The binder covers a patch made mostly of loops on a protein tyrosine phosphatase family protein from Nevskiaceae. It is a nanobody, numbered sequentially rather than by an antibody scheme. All structures and binding outcomes here are predictions from a modeled interface, not measurements.

Target sequence: MPSLISYVHISNTIATAGQPQAEHFALLARAGYKTVINLAVPTSSNFMPNEVEHCAQQGLDYIHLPVAWNNPTREDFEKFVTAMKSLSDSKSFIHCALNKRVSVFVFLYRVIELGETVEVASQEPQQIWAPNEIWSKFKHDMLAGFKP

Starting nanobody: QVQLVETGGGLVQAGGSLRLSCAASGRSLSDYAIAWFRQAPGTEREFVALININDYIEYADSVKGRFVISRDNDKNMAYLQMNSLKSEDTAIYYCGAQSVYSDPEVPYPSGIDYWGQGTQVTVSS

A model of the two together, with the target as the first chain:
């Protein structure tokens, strides 16, 4: 996807990025995406308040699951898992402001829910950022609470 | 490399109005979230209002319904219309710009990349 912030193709059903611009929603629909999931909070510098309307115009479902930059929680991740499981085989596009929050959430989903190894699931998020102390702790705590 | 200059401050009686302007140069404001903060003597700089690059607007609870933030990207200007002013609104008002790539999020002063010099607003009874 041209001009998408930190765009990552994860699988046939999952792609991630930062905040799309208005023209991207038509491109997502043409590429076969059915659902847009936004993890950004409204106070982000590039938050789009009319994103649900852009999605609706293109026949895309919109799910807003805000995750605070300074305080991701287990409840946030559980809501994300519930949304992802409801979408099973359809193509989902998942974004926040810069793909930083999403990179951690999708990593955790792939390990905890899809059974991928940490090594395999780490390939894409490593290209986006080295998580700060808060996000590193969140990632570690979520993995430590998980038993295969 | 954004320079911000605030104007429009001054002395006004309680119940009155002022409009602050924030003139930007160096770069287009269209790529920045714009926020107004204020600082009364002996206090920390506090959030007043935000308008982001996609026109999402948020206000501090203390100013909701009385202040209106806006911007004109063609003129590279941002504005704060302040109505029904109270003595508690007395402060130096600062315009700030935040890149879309900055973390943390507004409304924190640490998230502001560029600040204006401030303009004094004094509300008398």
């Amino acid at each position: 996807m041209p001009s998408l912030i930190s765009y990552v193709h994860i699988s046939n059903t999952i792609a991630t990025a930062g905040q799309p611009q208005a023209e991207h929603f038509a491109l997502l629909a043409r590429a076969g995406y059915k659902t847009v999931i936004n993890l950004a909070v409204p106070t982000s510098s590039n938050f789009m308040p009319n994103e649900v309307e852009h999605c609706a115009q293109q026949g895309l479902d919109y799910i807003h699951l805000p995750v605070a930059w300074n305080n991701p929680t287990r409840e946030d991740f559980e809501k994300f898992v519930t949304a992802m499981k409801s979408l099973s085989d359809s193509k989902s596009f998942i974004h926040c402001a810069l793909n930083k929050r999403v990179s951690v959430f999708v990593f955790l989903y792939r390990v905890i829910e899809l059974g991928e190894t940490v090594e395999v699931a780490s390939q894409e998020p490593q290209q986006i950022w080295a998580p700060n102390e808060i996000w590193s702790k969140f990632k570690h705590d979520m993995l430590a609470g998980f038993k295969p | 490399q954004v320079q911000l200059v605030e104007t429009g401050g001054g002395l006004v009686q309680a119940g009155g109005s002022l409009r602050l302007s924030c003139a930007a140069s160096g770069r287009s404001l269209s790529d920045y979230a714009i926020a107004w903060f204020r600082q009364a003597p002996g206090t920390e700089r506090e959030f007043v209002a935000l308008i982001n690059i996609n026109d999402y607007i948020e206000y501090a609870d203390s100013v909701k319904g009385r202040f209106v933030i806006s911007r004109d990207n063609d003129k590279n200007m941002a504005y704060l219309q302040m109505n029904s002013l109270k003595s508690e609104d007395t402060a130096i008002y600062y315009c700030g710009a935040q890149s879309v790539y900055s973390d943390p999020e507004v409304p924190y002063p640490s998230g502001i990349d560029y600040w204006g010099q401030g303009t004094q607003v004094t509300v008398s009874s």

At the start, the binder's CDR2 loop lies along the target's P42 to P49, while CDR3 reaches the target's T43, S45, N46, W69 and K100. Each candidate mutates the parent sequence, the best design up to that point.

What happens with Y to Q at position 56, Y to I at 101, D to W at 103 and E to M at 105? The candidate is expected to be a much weaker binder, and it cannot be placed reliably on the target. It gives up Y56's ring, which lay against the target's P42, F47 and P49, and D103's salt bridge to the target's K100. Either loss could matter, but the mutations are not separated.

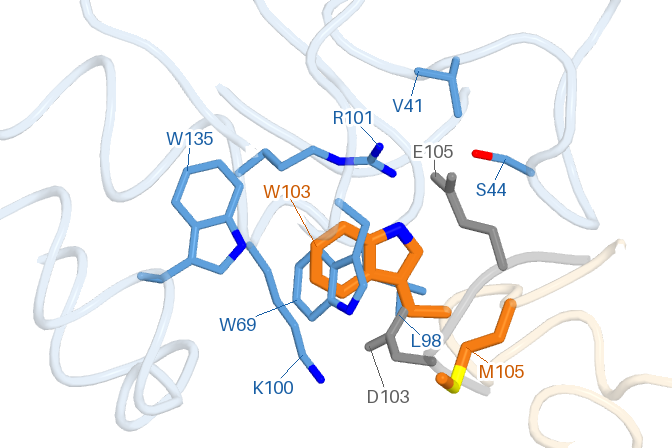
D to W at 103 and E to M at 105, laid onto the parent's pose near the target's W69, L98 and K100, with old side chains gray, new ones orange and target residues blue. These views use one predicted model apiece and draw its polar contacts as dashes; the description keeps to bonds found in a majority of the models.

How does D to Y at position 55 fare? Predicted binding is stronger, and this becomes the parent sequence. Neither side chain at this CDR2 position touches the target consistently, so contacts do not explain the gain.

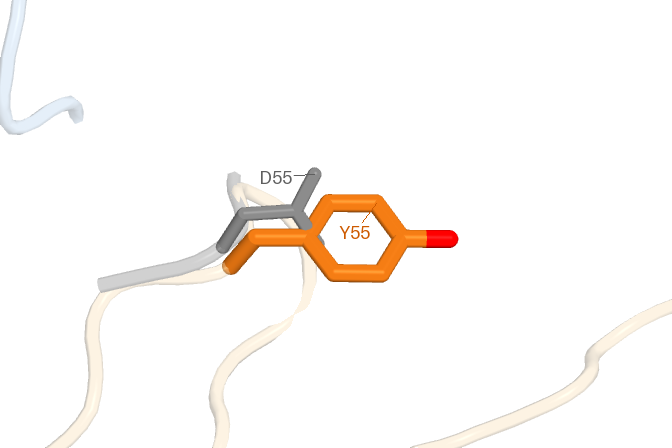
D to Y at 55, with no target residue close enough to draw.

What about A to K at position 33, V to L at 100, Y to F at 101 and P to M at 104? The combination is predicted to be very damaging. In CDR1, K33 adds a hydrogen bond to the target's T43 backbone. However, L100 loses valine's contact with the target's S45, M104 leaves the target's S44 and W69, and CDR2 sheds contacts. The longer side chains may disturb the fit.

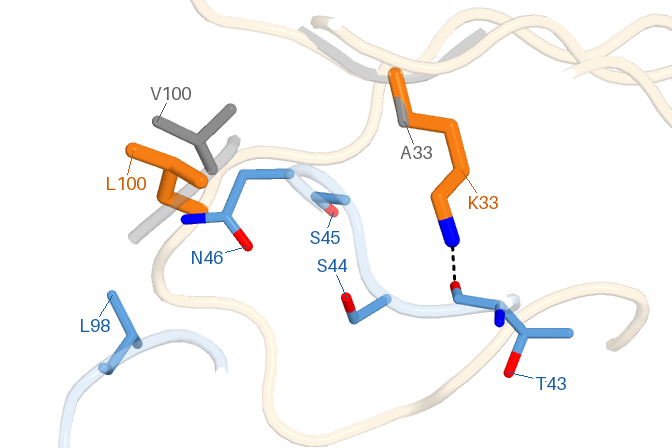
V to L at 100 and A to K at 33, beside the target's T43 to N46.

What follows from Y to R at position 101, D to P at 103 and P to G at 104? This CDR3 set is computed to be favorable and is carried forward. P103 trades the salt bridge for nonpolar contact with the target's L98 while staying on W69. The binder's R101 and G104 only graze the target, but V106 gains a backbone-to-backbone hydrogen bond with the target's T43. Moving the rigid proline may help the loop settle.

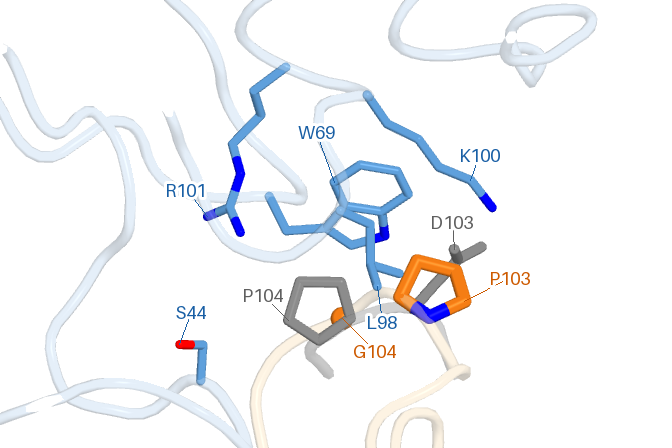
D to P at 103 and P to G at 104, near the target's S44, W69, L98 and K100.

How do Y to D at position 108 and G to A at 111 compare? They give a better predicted binder, the new parent sequence. Where tyrosine had no lasting contact, D108 hydrogen-bonds to the target's N70, whose amide suits a carboxylate. A111 stays off the target. E105 gains a salt bridge to the target's R101 and V106's contacts shift, so the benefit may have several sources.

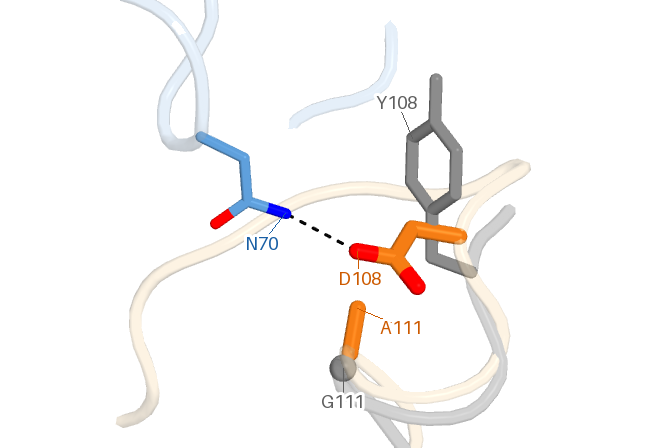
Y to D at 108 and G to A at 111, with the target's N70.

What does S to N at position 102 do? It is predicted to be tolerated, with no clear gain, so the parent sequence stays. Serine skims the target's L98 and asparagine skims its S45, suggesting that this CDR3 position contributes little directly.

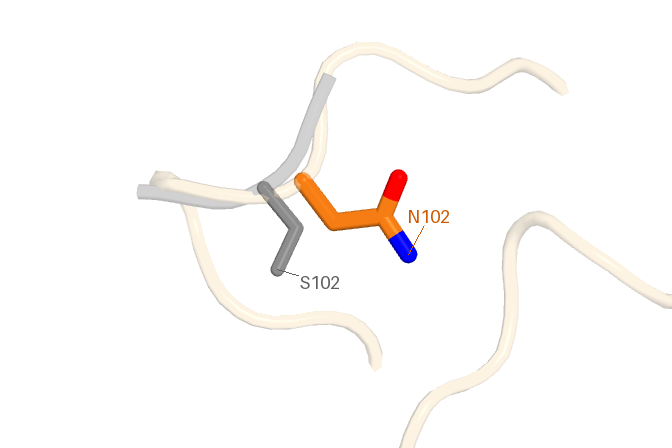
S to N at 102, with no target residue in drawing range.

And Y to D at position 56? Predicted binding is far weaker, with no dependable pose. The tyrosine rested on the target's P42, T43, F47 and P49. A short, charged aspartate probably cannot cover that largely nonpolar surface and would be costly to bury there.

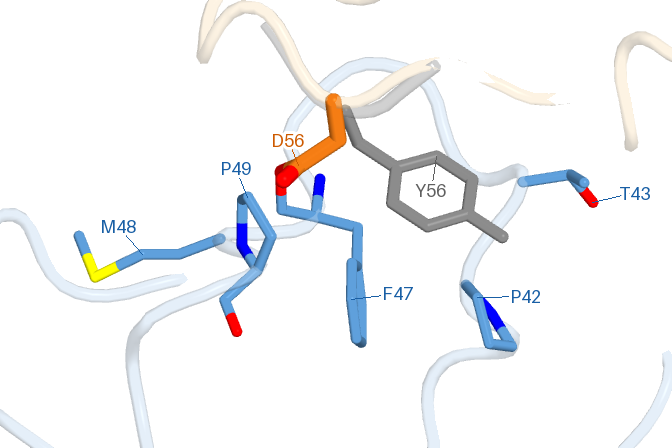
Y to D at 56, laid onto the parent's pose beside the target's P42, T43, F47 and P49.

What comes of G to A at position 104? The candidate is a poorer predicted binder. Both residues only brush the target's W69, so contacts offer no explanation. An effect on the shape of CDR3 is possible.

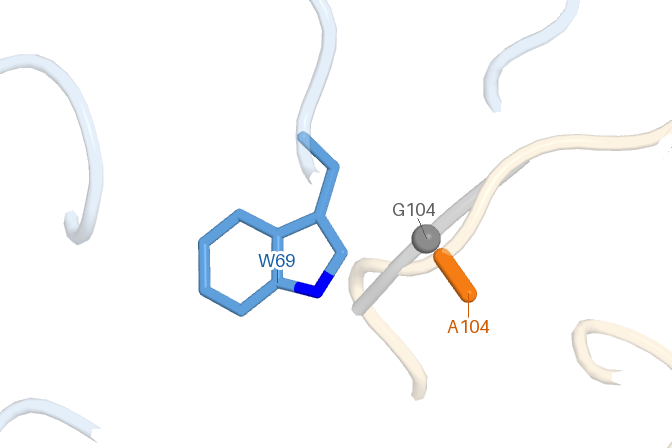
G to A at 104, next to the target's W69.

What if Q to K at position 98 joins R to Y at 101, P to D at 103 and G to S at 104? Together they are computed to be strongly unfavorable. D103 restores the salt bridge to the target's K100, and the other three remain marginal contacts. Elsewhere, the binder's Y56 and E105 come off the target's T43, and D108 loses its bond to the target's N70. One recovered charge pair does not carry the set.

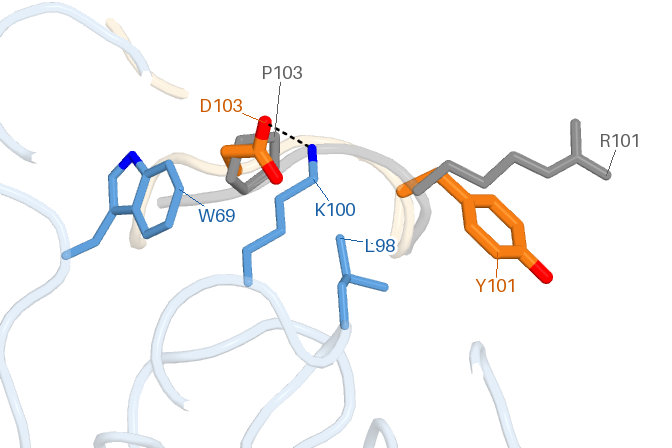
P to D at 103 and R to Y at 101, near the target's W69, L98 and K100.

How about Q to K at position 98, S to R at 99, P to E at 103 and G to V at 104? Predicted binding is much weaker, and the model finds no trustworthy placement. Three new charges enter CDR3, and the proline that lay on the target's W69 and L98 is gone. Both candidates with lysine at binder position 98 fare badly, though neither isolates it.

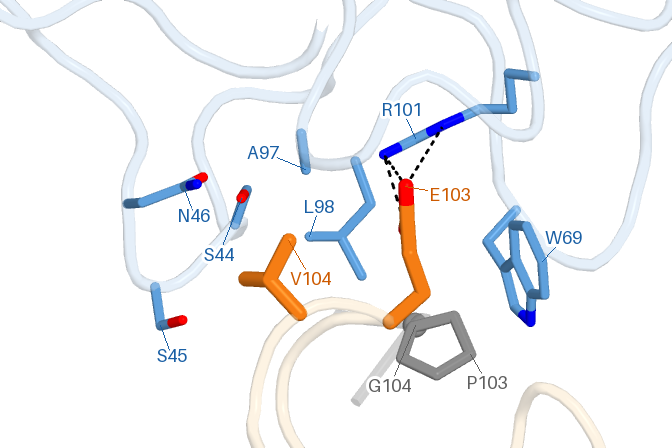
P to E at 103 and G to V at 104, near the target's S44, W69, L98 and R101.

What is the effect of N to V at position 54? It is predicted to be severely damaging, leaving the pose uncertain. The asparagine in CDR2 hydrogen-bonded to the backbone of the target's N46 and F47. Valine's side chain cannot do this, which probably removes an anchor.

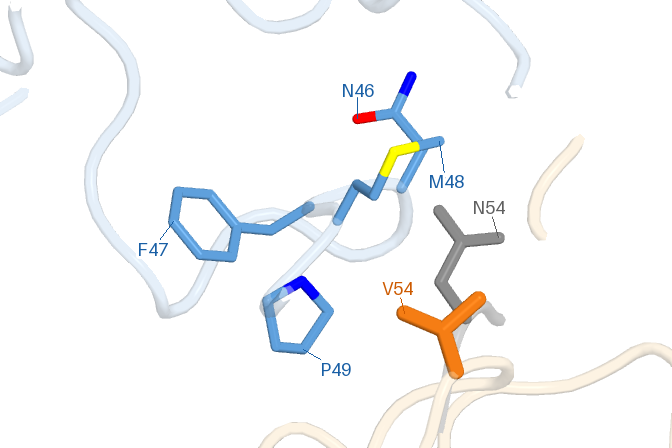
N to V at 54, beside the target's N46 to P49.

Where do L to I at position 29, Q to L at 98, P to D at 103 and P to N at 107 lead? The set is predicted to be advantageous and becomes the parent sequence. D103 again pairs with the target's K100, and N107 reaches the target's T43, which proline did not. E105 gains a hydrogen bond to that threonine and V106 regains its backbone pairing with it, although CDR2 loses some contact. The binder's I29 and L98 make little or no contact. Removing two prolines may let CDR3 lie closer, but no mutation earns individual credit.

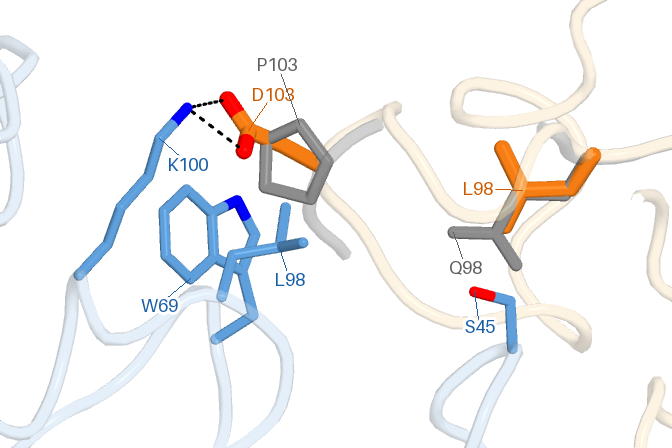
P to D at 103 and Q to L at 98, with the target's S45, W69, L98 and K100.

What results from G to M at position 104 with E to H at 105? Predicted binding is essentially unchanged, and the parent sequence is kept. H105 retains contact with the target's V41 and the bond to its W69 backbone, and adds A68, but drops the bond to T43. D108 loses the target's N70, while D103 gains a salt bridge to the target's R101. These changes may offset each other. M104 makes only glancing contacts, yet shows that a large residue can fit there in this setting.

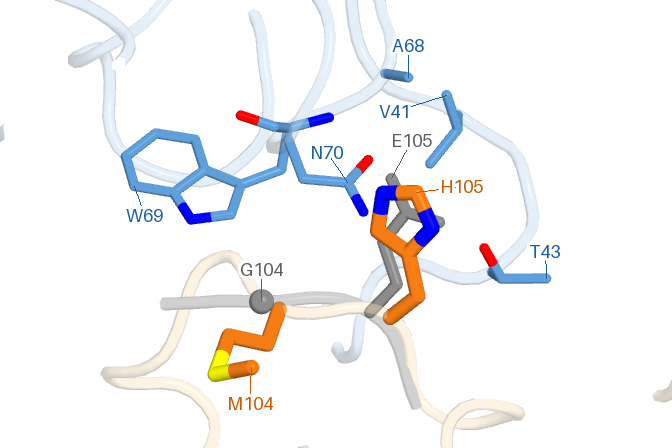
E to H at 105 and G to M at 104, among the target's V41, T43, A68, W69 and N70.

What about N to S at position 52? The candidate is expected to be a weaker binder. Asparagine in CDR2 bonds to the target's backbone at both S44 and F47 and leans on S45. Serine keeps only the F47 bond, probably because it is too short to span the loop.

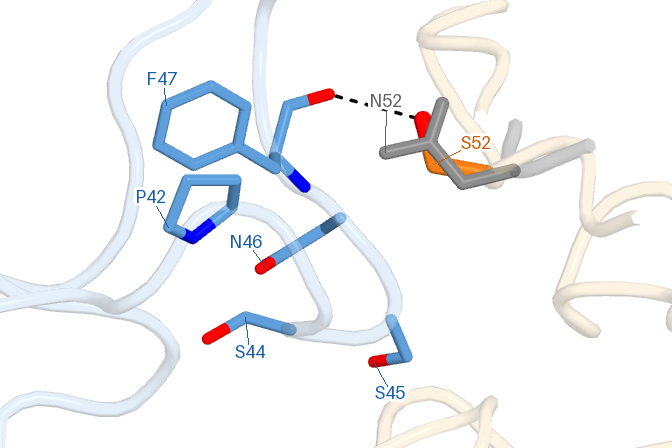
N to S at 52, beside the target's S44 to F47.

How do L to N at position 50 and N to D at 54 fare? They make a far poorer predicted binder. N50 loses leucine's contact with the target's T43, and D54 loses the bond to the target's N46 backbone. Aspartate, like valine, lacks an amide hydrogen to offer a backbone carbonyl, a plausible reason, though position 50 may share the blame.

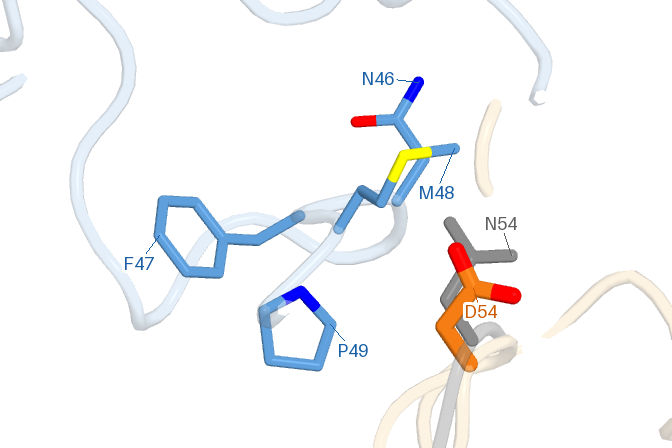
N to D at 54, near the target's N46 to P49.

What happens with S to G at position 99? It is computed to be about neutral and is not adopted. Either CDR3 residue has only slight contact with the target's S45. A new contact between the binder's R101 and the target's I5 brings no clear benefit.

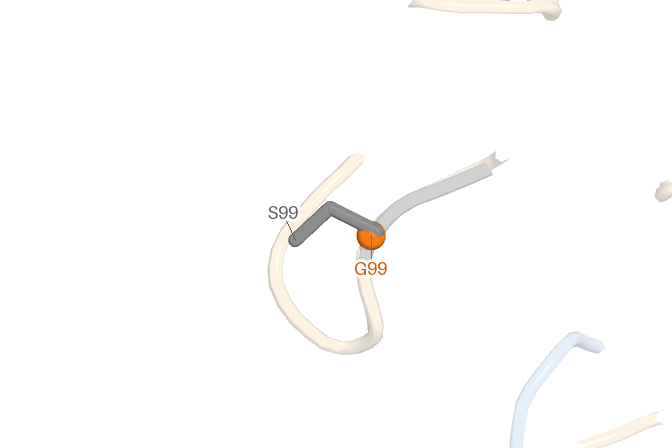
S to G at 99, with no target residue near enough to show.

What follows from N to Y at position 52, I to H at 53, Y to I at 56 and E to F at 105? Predicted binding is far weaker, and no reliable complex emerges. The candidate removes N52's amide and Y56's ring, each costly to replace alone. It also alters I53, whose backbone paired with the target's S45, and E105, which bonded to the target's T43.

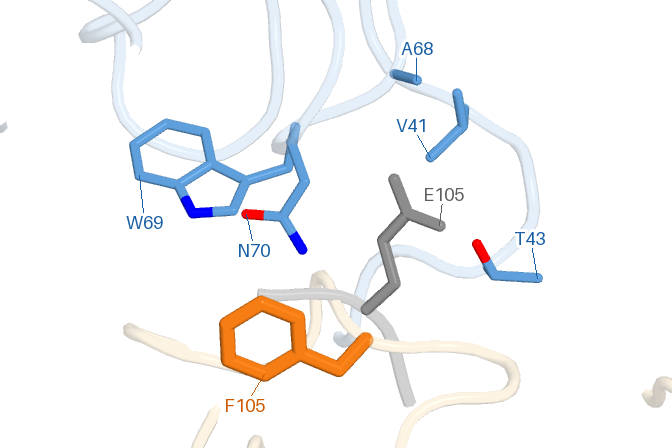
E to F at 105, laid onto the parent's pose near the target's V41, T43, W69 and N70.

The best design overall is the candidate that introduced N107, and it is expected to be a much stronger binder than the start. It carries I29, Y55, L98, R101, G104, N107, D108 and A111, with position 103 back at aspartate.

Final nanobody: QVQLVETGGGLVQAGGSLRLSCAASGRSISDYAIAWFRQAPGTEREFVALININYYIEYADSVKGRFVISRDNDKNMAYLQMNSLKSEDTAIYYCGALSVRSDGEVNDPSAIDYWGQGTQVTVSS

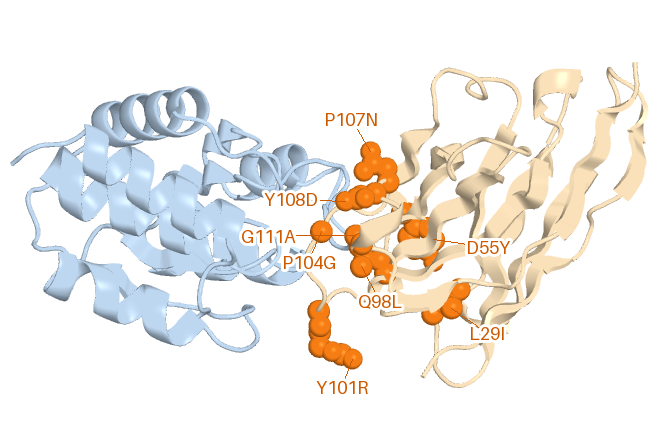
The final complex, with the target pale blue, the binder pale orange and side chains that differ from the start as orange spheres.

What does this target want from a binder? The predictions favor a CDR2 that matches the target's loop from P42 to P49: asparagines at binder positions 52 and 54 to bond with its backbone, and tyrosine at 56 to cover its prolines and F47. The binder's A33, L50 and I53 support this contact but are not tested singly. Tyrosine at 55 also helps, for reasons the contacts leave open.

In CDR3, the predictions favor E105, V106 and N107 gathered around the target's T43, with D108 facing its N70. Binder position 103 lies on the target's W69 and can be either an aspartate paired with its K100 or a proline against its L98. Binder positions 99 and 102 tolerate the small substitutions tried.

The mutations to avoid are those that remove the amides at 52 or 54 or the ring at 56. Alanine at 104 is also predicted to be unfavorable, although methionine there is tolerated alongside H105.